Mutating a minibinder against a bacterial DUF433 protein

The target was a bacterial protein containing DUF433, with the sequence: MQFEDYFYFFEDEIRLKGHRIWIDDVVNYYHQGYSPEQIASEFPGLKLEVLYATIAYYLHNQAQIDAYITQLKAWRERQYQTARTNSMMHRLRERVQRSP

The starting minibinder had the sequence: GLSDRKVEQLAENWFELFAEIINEHIERLSLETIREYFKEFLEMLLEQVKSYDPKALEKFEKILKERFEPFLREVKEERKQ

Here is the predicted structure of the unmutated complex.
Amino acid sequence: MQFEDYFYFFEDEIRLKGHRIWIDDVVNYYHQGYSPEQIASEFPGLKLEVLYATIAYYLHNQAQIDAYITQLKAWRERQYQTARTNSMMHRLRERVQRSP
Amino acid sequence: GLSDRKVEQLAENWFELFAEIINEHIERLSLETIREYFKEFLEMLLEQVKSYDPKALEKFEKILKERFEPFLREVKEERKQ
């Protein structure tokens, strides 16, 4: 059993096979001090074996995955701010404000 | 193009912003009016992102519609107390 048997890789994204859970979703809880069992309770249907494999893979590749997570967070923030300042959101807000 | 995950994250961001606007006015808006505003929002947004490849665009629209249903249900339940 290879670690790659647990994951689907797409570019820098690492997704748990059979789930809509990515490695950074797990790592976020891990960084908050959650035990593996506590993390498992946050993902119904996730087998504990897969969770431990995910944490082990993270710890083995920590520098690479931490860098990816930082880049992902920055991308998300840029997209959120771009959306927030889009003129269509101003038009929608005005539309809703004018409503009887 | 955009991965499925990034499409999902973008759709979530846009929906969150829509919901923020609605929630600022929630007490005076009927459920029917909220639906009308969501339709208007979705039409404007899909025009802005029409350059997405067709599969990504289809997924983007699907996610937004799927997020709207539980949002509206929550508003309805809160009004029942």
């Amino acid at each position: 059993m290879q670690f790659e048997d647990y994951f689907y890789f797409f570019e820098d994204e690492i997704r748990l096979k059979g789930h809509r859970i990515w490695i950074d979703d797990v790592v976020n809880y891990y960084h908050q001090g959650y035990s593996p069992e506590q993390i498992a309770s946050e993902f119904p249907g996730l087998k504990l074996e897969v969770l431990y494999a995910t944490i082990a893979y993270y710890l083995h590749n920590q520098a690479q995955i931490d860098a990816y997570i930082t880049q992902l967070k920055a991308w998300r923030e840029r997209q959120y701010q771009t959306a927030r300042t889009n003129s269509m959101m101003h038009r929608l807000r005005e539309r809703v404000q004018r409503s009887p | 193009g955009l991965s499925d995950r990034k499409v999902e994250q973008l759709a979530e961001n846009w929906f969150e912003l829509f919901a923020e606007i609605i929630n600022e006015h929630i007490e005076r808006l009927s459920l029917e009016t909220i639906r009308e505003y969501f339709k208007e929002f979705l039409e404007m947004l899909l025009e802005q992102v029409k350059s997405y490849d067709p599969k990504a665009l289809e997924k983007f629209e699907k996610i937004l519609k799927e997020r709207f249903e539980p949002f509206l249900r929550e508003v309805k339940e809160e009004r029942k107390q």

Nothing was measured in a laboratory: every structure was predicted, and each effect was judged by how a model rated the interface.

1. Mutating the binder's serine 3 to arginine and glutamate 24 to tryptophan reduced predicted binding. Arg3 still lay against target Phe10, but exchanged a hydrogen bond to target Glu13 for a salt bridge to target Glu11. Trp24 gave up a salt bridge to target Arg93 and found no lasting partner. Either change could have been responsible, and the starting design remained the parent sequence.

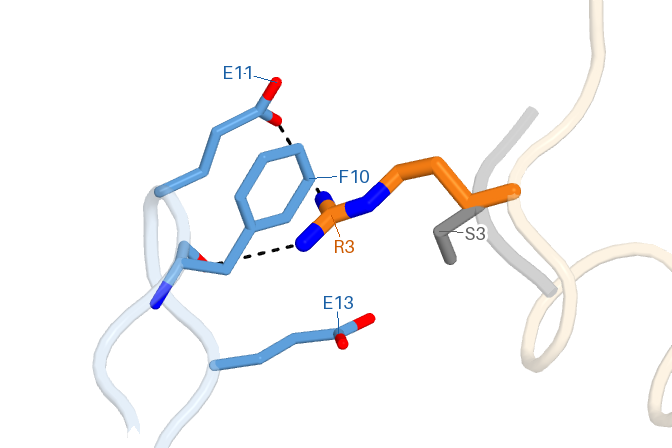
Serine 3 to arginine, with the old side chain in gray, the new one in orange, and target Phe10, Glu11 and Glu13 in blue. In every panel, a dashed line is a polar contact in that particular model; some don't hold up in repeat predictions, and the text doesn't count them.

2. With leucine 10 to phenylalanine and arginine 28 to glutamine, predicted affinity fell. Phe10 touched target Gln79 but no longer Trp75. Arg28 had hydrogen-bonded to the target backbone at Val96, Gln97, Ser99 and Pro100, and the shorter, neutral glutamine kept none of these bonds. Arginine can engage several carbonyl oxygens at once, so its removal may have loosened this end of the interface. Neither mutation was kept.

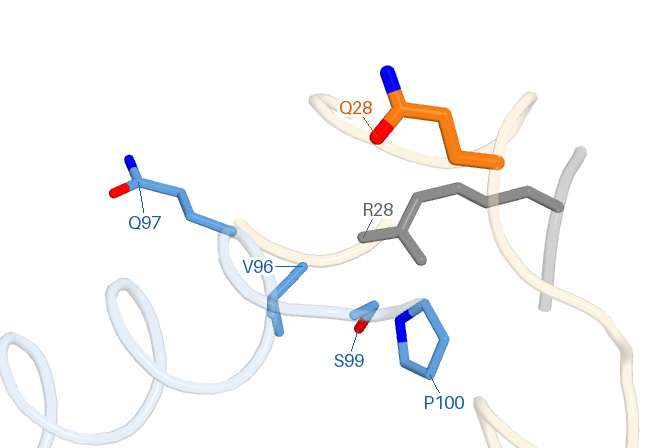
Arginine 28 to glutamine, beside target Val96, Gln97, Ser99 and Pro100.

3. Arginine 5 to tyrosine and leucine 10 to alanine left predicted binding essentially unchanged. Tyr5 stayed against target Glu13 and Trp22, with a hydrogen bond to Asp24 replacing salt bridges to target Asp24 and Asp25. Ala10 only grazed target Trp75, but binder Leu2 now met that ring, perhaps compensating. The parent sequence was retained.

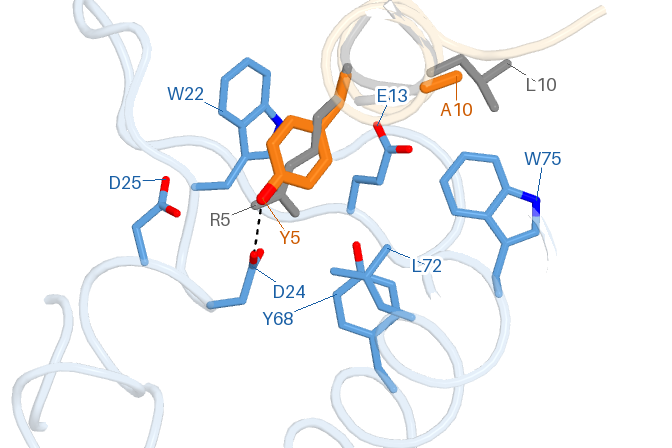
Arginine 5 to tyrosine and leucine 10 to alanine, with target Glu13, Trp22, Asp24, Asp25 and Trp75.

4. A design carrying lysine 6 to leucine and tryptophan 14 to isoleucine was about as likely to bind, by the model, and was not adopted. Leu6 rested on target Trp75 as lysine had. Trp14 had spanned target Ala83, Asn86, Met88 and Met89, whereas the smaller isoleucine reached only Met88. Binder Leu17 and Ile21 picked up target Met89, which may have offset the missing ring.

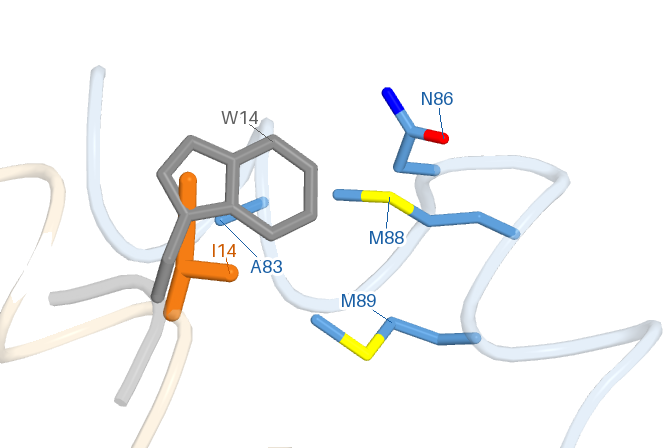
Tryptophan 14 to isoleucine, among target Ala83, Asn86, Met88 and Met89.

5. After isoleucine 21 to aspartate and arginine 28 to valine, predicted affinity fell sharply. Asp21 formed a salt bridge with target Arg93 but abandoned the hydrophobic contacts with target Leu92 and Val96. The Val28 side chain could donate no hydrogen bonds to the target backbone. One new ion pair probably could not repay these losses, and the design was discarded.

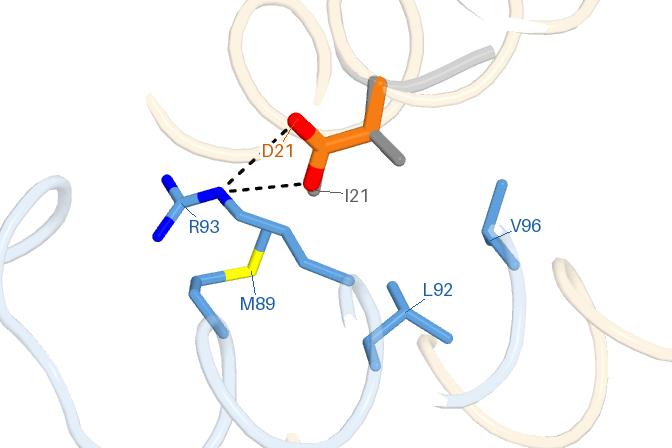
Isoleucine 21 to aspartate, facing target Met89, Leu92, Arg93 and Val96.

6. Together, arginine 5 to lysine, lysine 6 to serine, histidine 25 to isoleucine and arginine 28 to valine greatly reduced predicted binding. The model could not place this binder reliably, so its contacts could not be read. Loss of binder Arg28 was again a suspect, though only one of four, and the parent sequence stood.

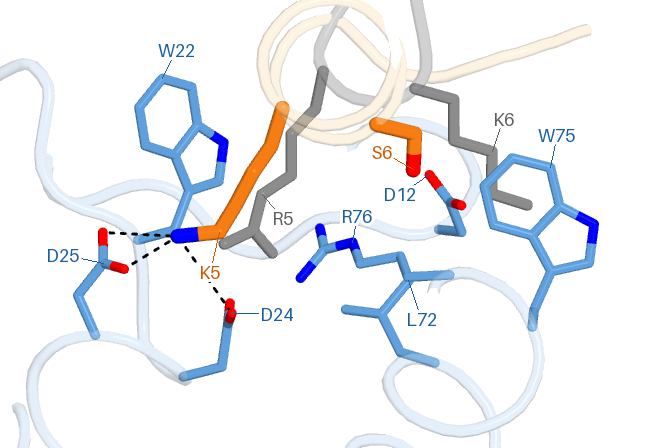
Arginine 5 to lysine and lysine 6 to serine, with target Trp22, Asp24, Asp25 and Trp75.

7. With arginine 5 to glutamine, glutamate 8 to tryptophan, glutamate 24 to glutamine and leucine 45 to valine, predicted affinity rose. Gln5 hydrogen-bonded to target Asp24 and Tyr68 and removed a positive charge from beside target Arg76, plausibly easing repulsion. Trp8 lay against target Arg20 and Trp22, while binder Glu66 took over the salt bridge to Arg20. Val45 preserved contact with target Met88. Gln24 lost the salt bridge to target Arg93, which therefore seemed dispensable. No single mutation could be credited, and all four entered the parent sequence.

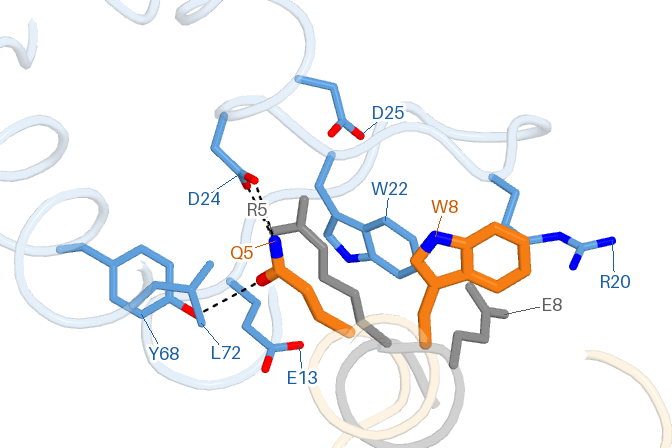
Arginine 5 to glutamine and glutamate 8 to tryptophan, with target Arg20, Trp22, Asp24 and Tyr68.

8. Lysine 6 to tyrosine, glutamine 9 to phenylalanine, arginine 28 to histidine and glutamine 48 to serine made the design much less likely to bind, by the model. Tyr6 and Phe9 both settled against target Leu72 and Trp75. However, His28 lost the hydrogen bonds to the target backbone, and Ser48 no longer reached target Met88. Any benefit from the aromatic packing was apparently outweighed, and nothing was carried forward.

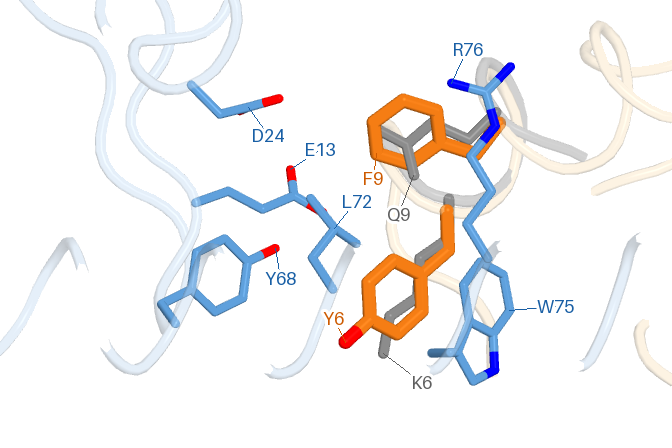
Glutamine 9 to phenylalanine and lysine 6 to tyrosine, near target Leu72, Trp75 and Arg76.

9. The next design combined lysine 6 to methionine, histidine 25 to isoleucine, phenylalanine 41 to proline and methionine 44 to valine, and predicted affinity held roughly level. Each position kept a nonpolar contact: Met6 with target Trp75, Ile25 with target Val96, Pro41 with target Met88 and Leu92, and Val44 with target Met88. That may explain the tolerance, although proline ordinarily strains a helix. The parent sequence stayed as it was.

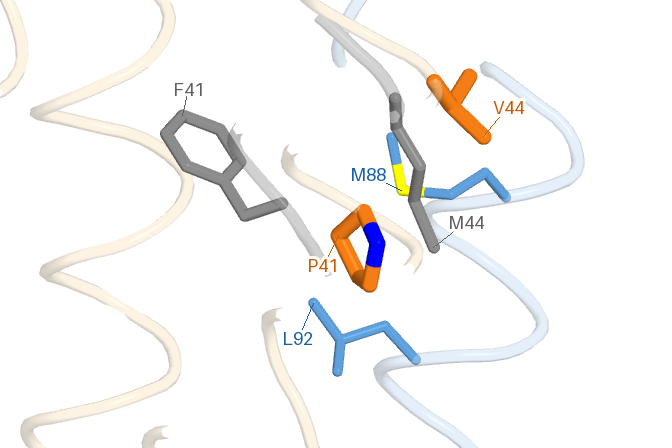
Phenylalanine 41 to proline and methionine 44 to valine, by target Met88 and Leu92, with the old binder overlaid on the new pose.

10. Valine 45 to arginine with glutamate 66 to aspartate strongly reduced predicted binding. Arg45 brought a charge toward target Met88 and Met89 and made only glancing contact, while the shorter Asp66 lost the salt bridge to target Arg20. The binder also shifted, separating its Ser3 from target Phe10 and Glu13. Poor fit at either site could have caused the movement, and both mutations were dropped.

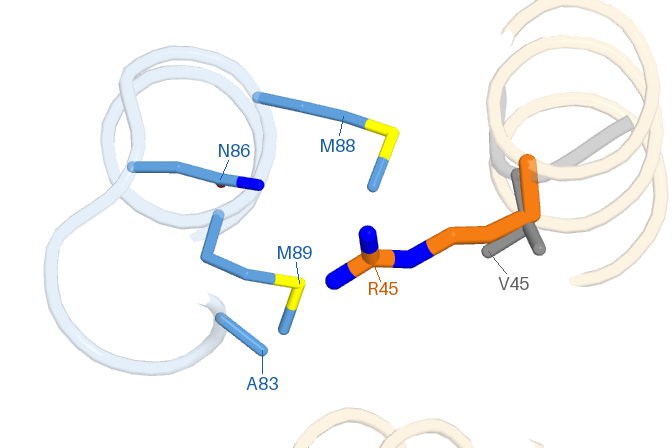
Valine 45 to arginine, near target Ala83, Asn86, Met88 and Met89.

11. On mutating glutamine 5 to glutamate and isoleucine 21 to proline, predicted affinity fell steeply. No dependable arrangement of the complex emerged, so any explanation rested on chemistry. Glu5 would put a negative charge beside target Asp24, and Pro21 could distort the binder's first helix where it had met target Leu92 and Val96. The design was set aside.

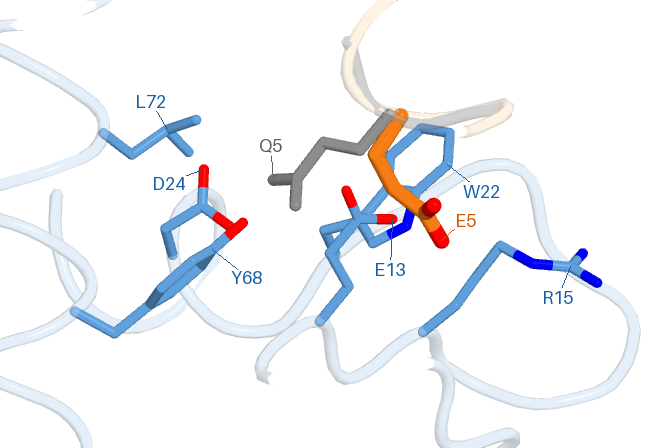
Glutamine 5 to glutamate, overlaid on the parent's pose, with target Glu13, Trp22, Asp24 and Tyr68.

12. A design with tryptophan 14 to glutamate, glutamate 16 to leucine, leucine 17 to phenylalanine and tyrosine 37 to glutamate was far less likely to bind, by the model. Glu14 surrendered most of tryptophan's packing, Leu16 lost a salt bridge to target Arg76, and Phe17 left target Tyr80 and Ala83. Glu37 paired with target Arg95, but binder Glu40 ceased to. Thinner packing at the center of the interface was a likely cause, and none of the four was kept.

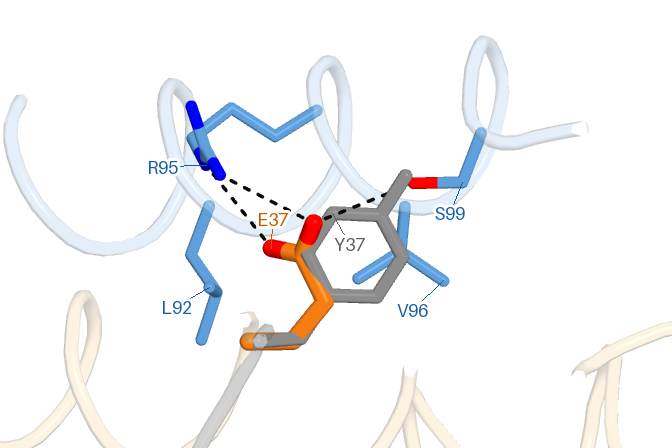
Tyrosine 37 to glutamate, beside target Leu92, Arg95, Val96 and Ser99.

13. Lysine 6 to glutamine and glutamine 48 to phenylalanine reduced predicted binding. Gln6 maintained contact with target Trp75, whereas Phe48 merely brushed target Met88, against which glutamine had packed. The rigid ring may have fitted less well, but so small a change in contacts explained little. The parent sequence was retained.

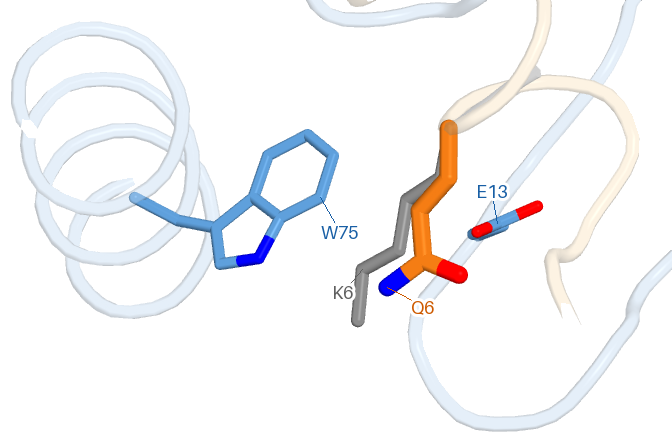
Lysine 6 to glutamine, with target Glu13 and Trp75.

14. Tryptophan 8 to glutamate and tyrosine 37 to isoleucine improved predicted binding. Glu8, the original residue, restored its salt bridge to target Arg20 while still touching Trp22. Ile37 gave up tyrosine's hydrogen bonds but stayed against target Arg95 and Val96. Binder Glu36 gained a salt bridge to that arginine, and binder Asp4 and Phe18 met target Trp22 and Leu92, respectively. Better charge pairing around the two target arginines may have helped, though the mutations were not tested separately. Both passed into the parent sequence.

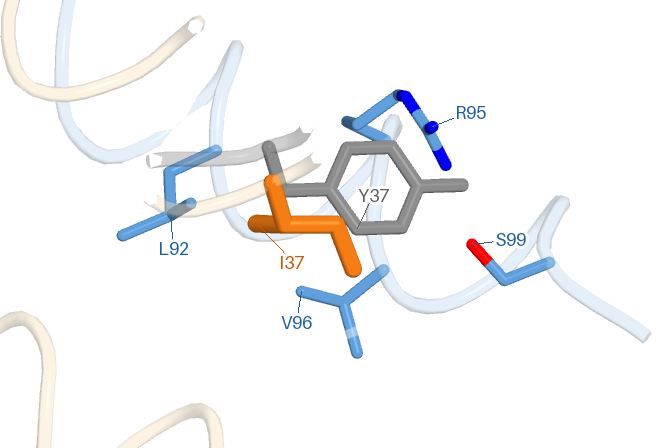
Tyrosine 37 to isoleucine, beside target Leu92, Arg95, Val96 and Ser99.

15. With serine 3 to leucine and glutamate 20 to isoleucine, predicted affinity fell markedly. In the parent sequence, Ser3 had hydrogen-bonded to target Glu13, and Glu20 to target Tyr80. Hydrocarbon side chains cannot make such bonds, but the modelled placement was too uncertain to confirm this explanation. Both mutations were rejected.

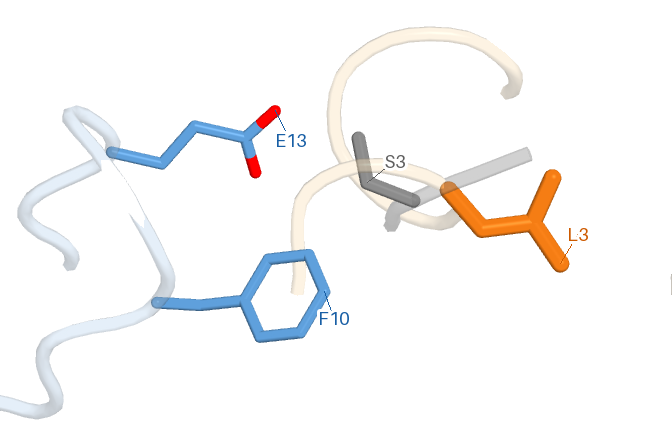
Serine 3 to leucine, overlaid on the parent's pose, with target Phe10 and Glu13.

16. Glutamine 5 to lysine and asparagine 13 to isoleucine made little difference to predicted affinity. Lys5 traded hydrogen bonds with target Asp24 and Tyr68 for salt bridges with target Asp24 and Asp25. Ile13 lost hydrogen bonds to target Arg76 but lay along that residue and target Gln79 and Tyr80. The exchanges appeared to balance, and neither was adopted.

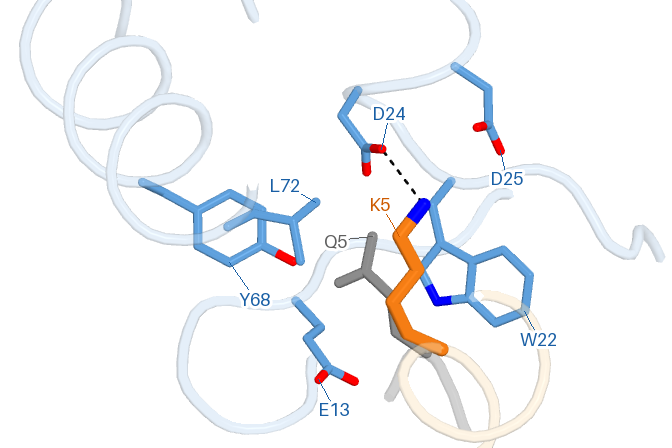
Glutamine 5 to lysine, with target Glu13, Trp22, Asp24, Asp25 and Tyr68.

17. After leucine 17 to tyrosine and glutamate 36 to lysine, predicted binding was greatly reduced. Tyr17 gained a hydrogen bond to target Arg93, but both it and binder Trp14 lost contact with target Ala83, suggesting crowding by the larger ring. Lys36 replaced the acidic partner of target Arg95 with a like charge, removing a salt bridge. The design was discarded.

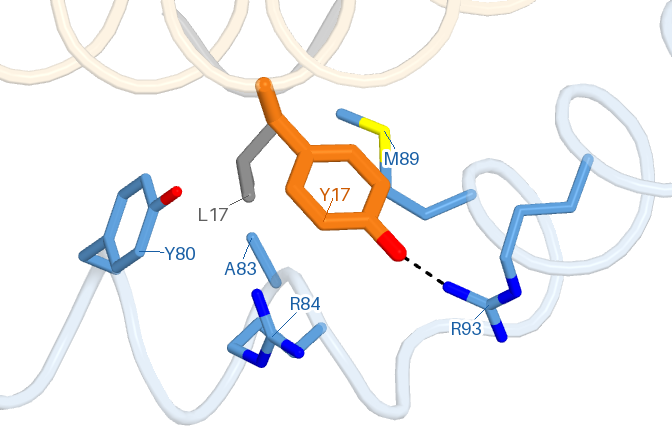
Leucine 17 to tyrosine, among target Tyr80, Ala83, Arg84, Met89 and Arg93.

18. Glutamine 5 to asparagine and lysine 6 to tyrosine gave a design much less likely to bind, by the model. Asn5 kept the hydrogen bonds to target Asp24 and Tyr68 and lost only the contact with target Leu72, which Tyr6 now touched along with Trp75. These contacts did not account for so large a fall. The parent sequence stood.

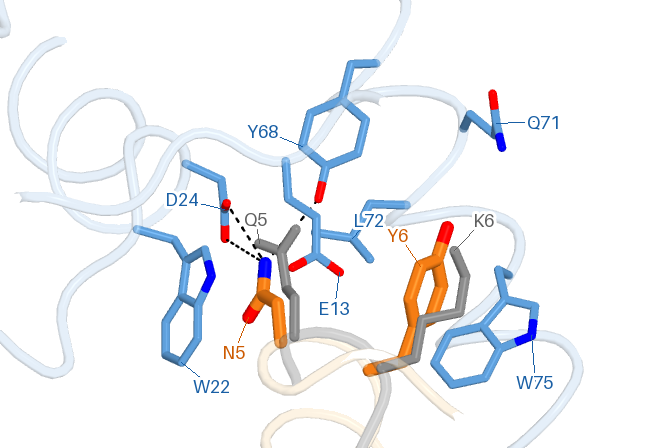
Glutamine 5 to asparagine and lysine 6 to tyrosine, with target Asp24, Tyr68, Leu72 and Trp75.

19. With glutamine 5 to lysine and glutamate 16 to glycine, predicted binding was practically unchanged. Lys5 again paired with target Asp24 and Asp25, while Gly16 lost the salt bridge to target Arg76. That bridge presumably either mattered little or was offset by lysine's new ones. Neither mutation was kept.

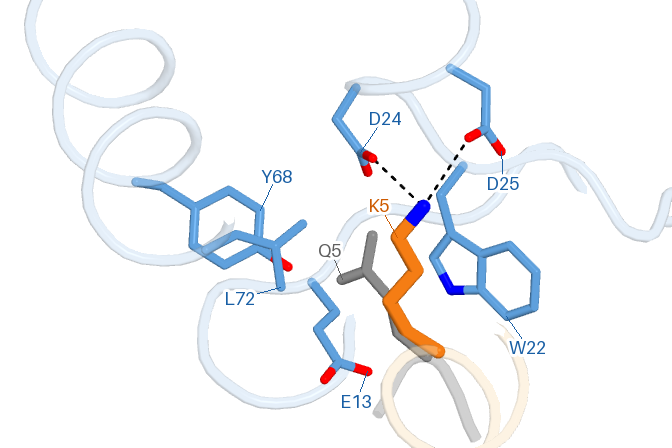
Glutamine 5 to lysine, near target Trp22, Asp24, Asp25, Tyr68 and Leu72.

Design 14 was the best overall, with a confidently modelled interface and predicted binding much improved over the start. Its net mutations were arginine 5 to glutamine, glutamate 24 to glutamine, tyrosine 37 to isoleucine and leucine 45 to valine.

Its sequence was: GLSDQKVEQLAENWFELFAEIINQHIERLSLETIREIFKEFLEMVLEQVKSYDPKALEKFEKILKERFEPFLREVKEERKQ

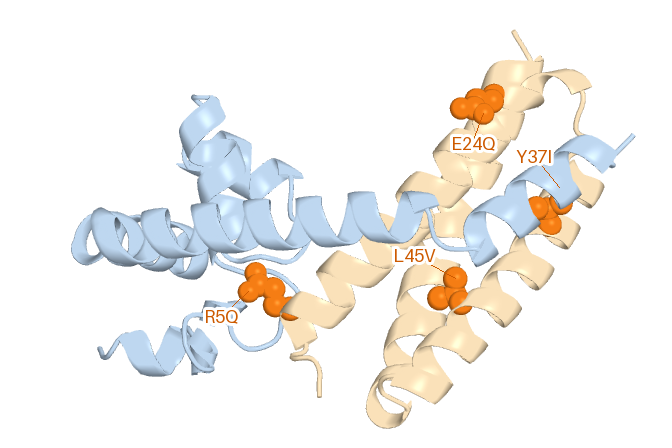
The whole final complex, with the target in pale blue, the binder in pale orange, and side chains that differ from the start as orange spheres.

The predictions favored a hydrophobic center flanked by polar contacts, although the preferences at each position were inferred from mutations made in groups. Binder Trp14, Leu17, Phe18 and Ile21 covered the target surface from Tyr80 to Val96, supported by binder Phe41, Met44 and Val45 around target Met88 and Leu92. Smaller nonpolar residues were tolerated at binder positions 14, 41 and 44. Charges at 14, 21 or 45, proline at 21 and aromatic rings at 17 all accompanied large predicted losses.

Near the binder's amino terminus, the predictions favored Ser3 for target Glu13, and Glu8 and Glu66 for target Arg20. Binder position 5 suited a long hydrogen-bond donor, such as glutamine or lysine, facing target Asp24. Glutamate or asparagine there, and tyrosine at position 6, appeared only in designs with much lower predicted affinity.

At the other end, the predictions favored binder Ile37 against target Arg95 and Val96, with acidic residues at binder positions 36 and 40 to pair with that arginine and no positive charge at 36. They also favored keeping binder Arg28 to hydrogen-bond with the target backbone, since every design that replaced it was less likely to bind, by the model.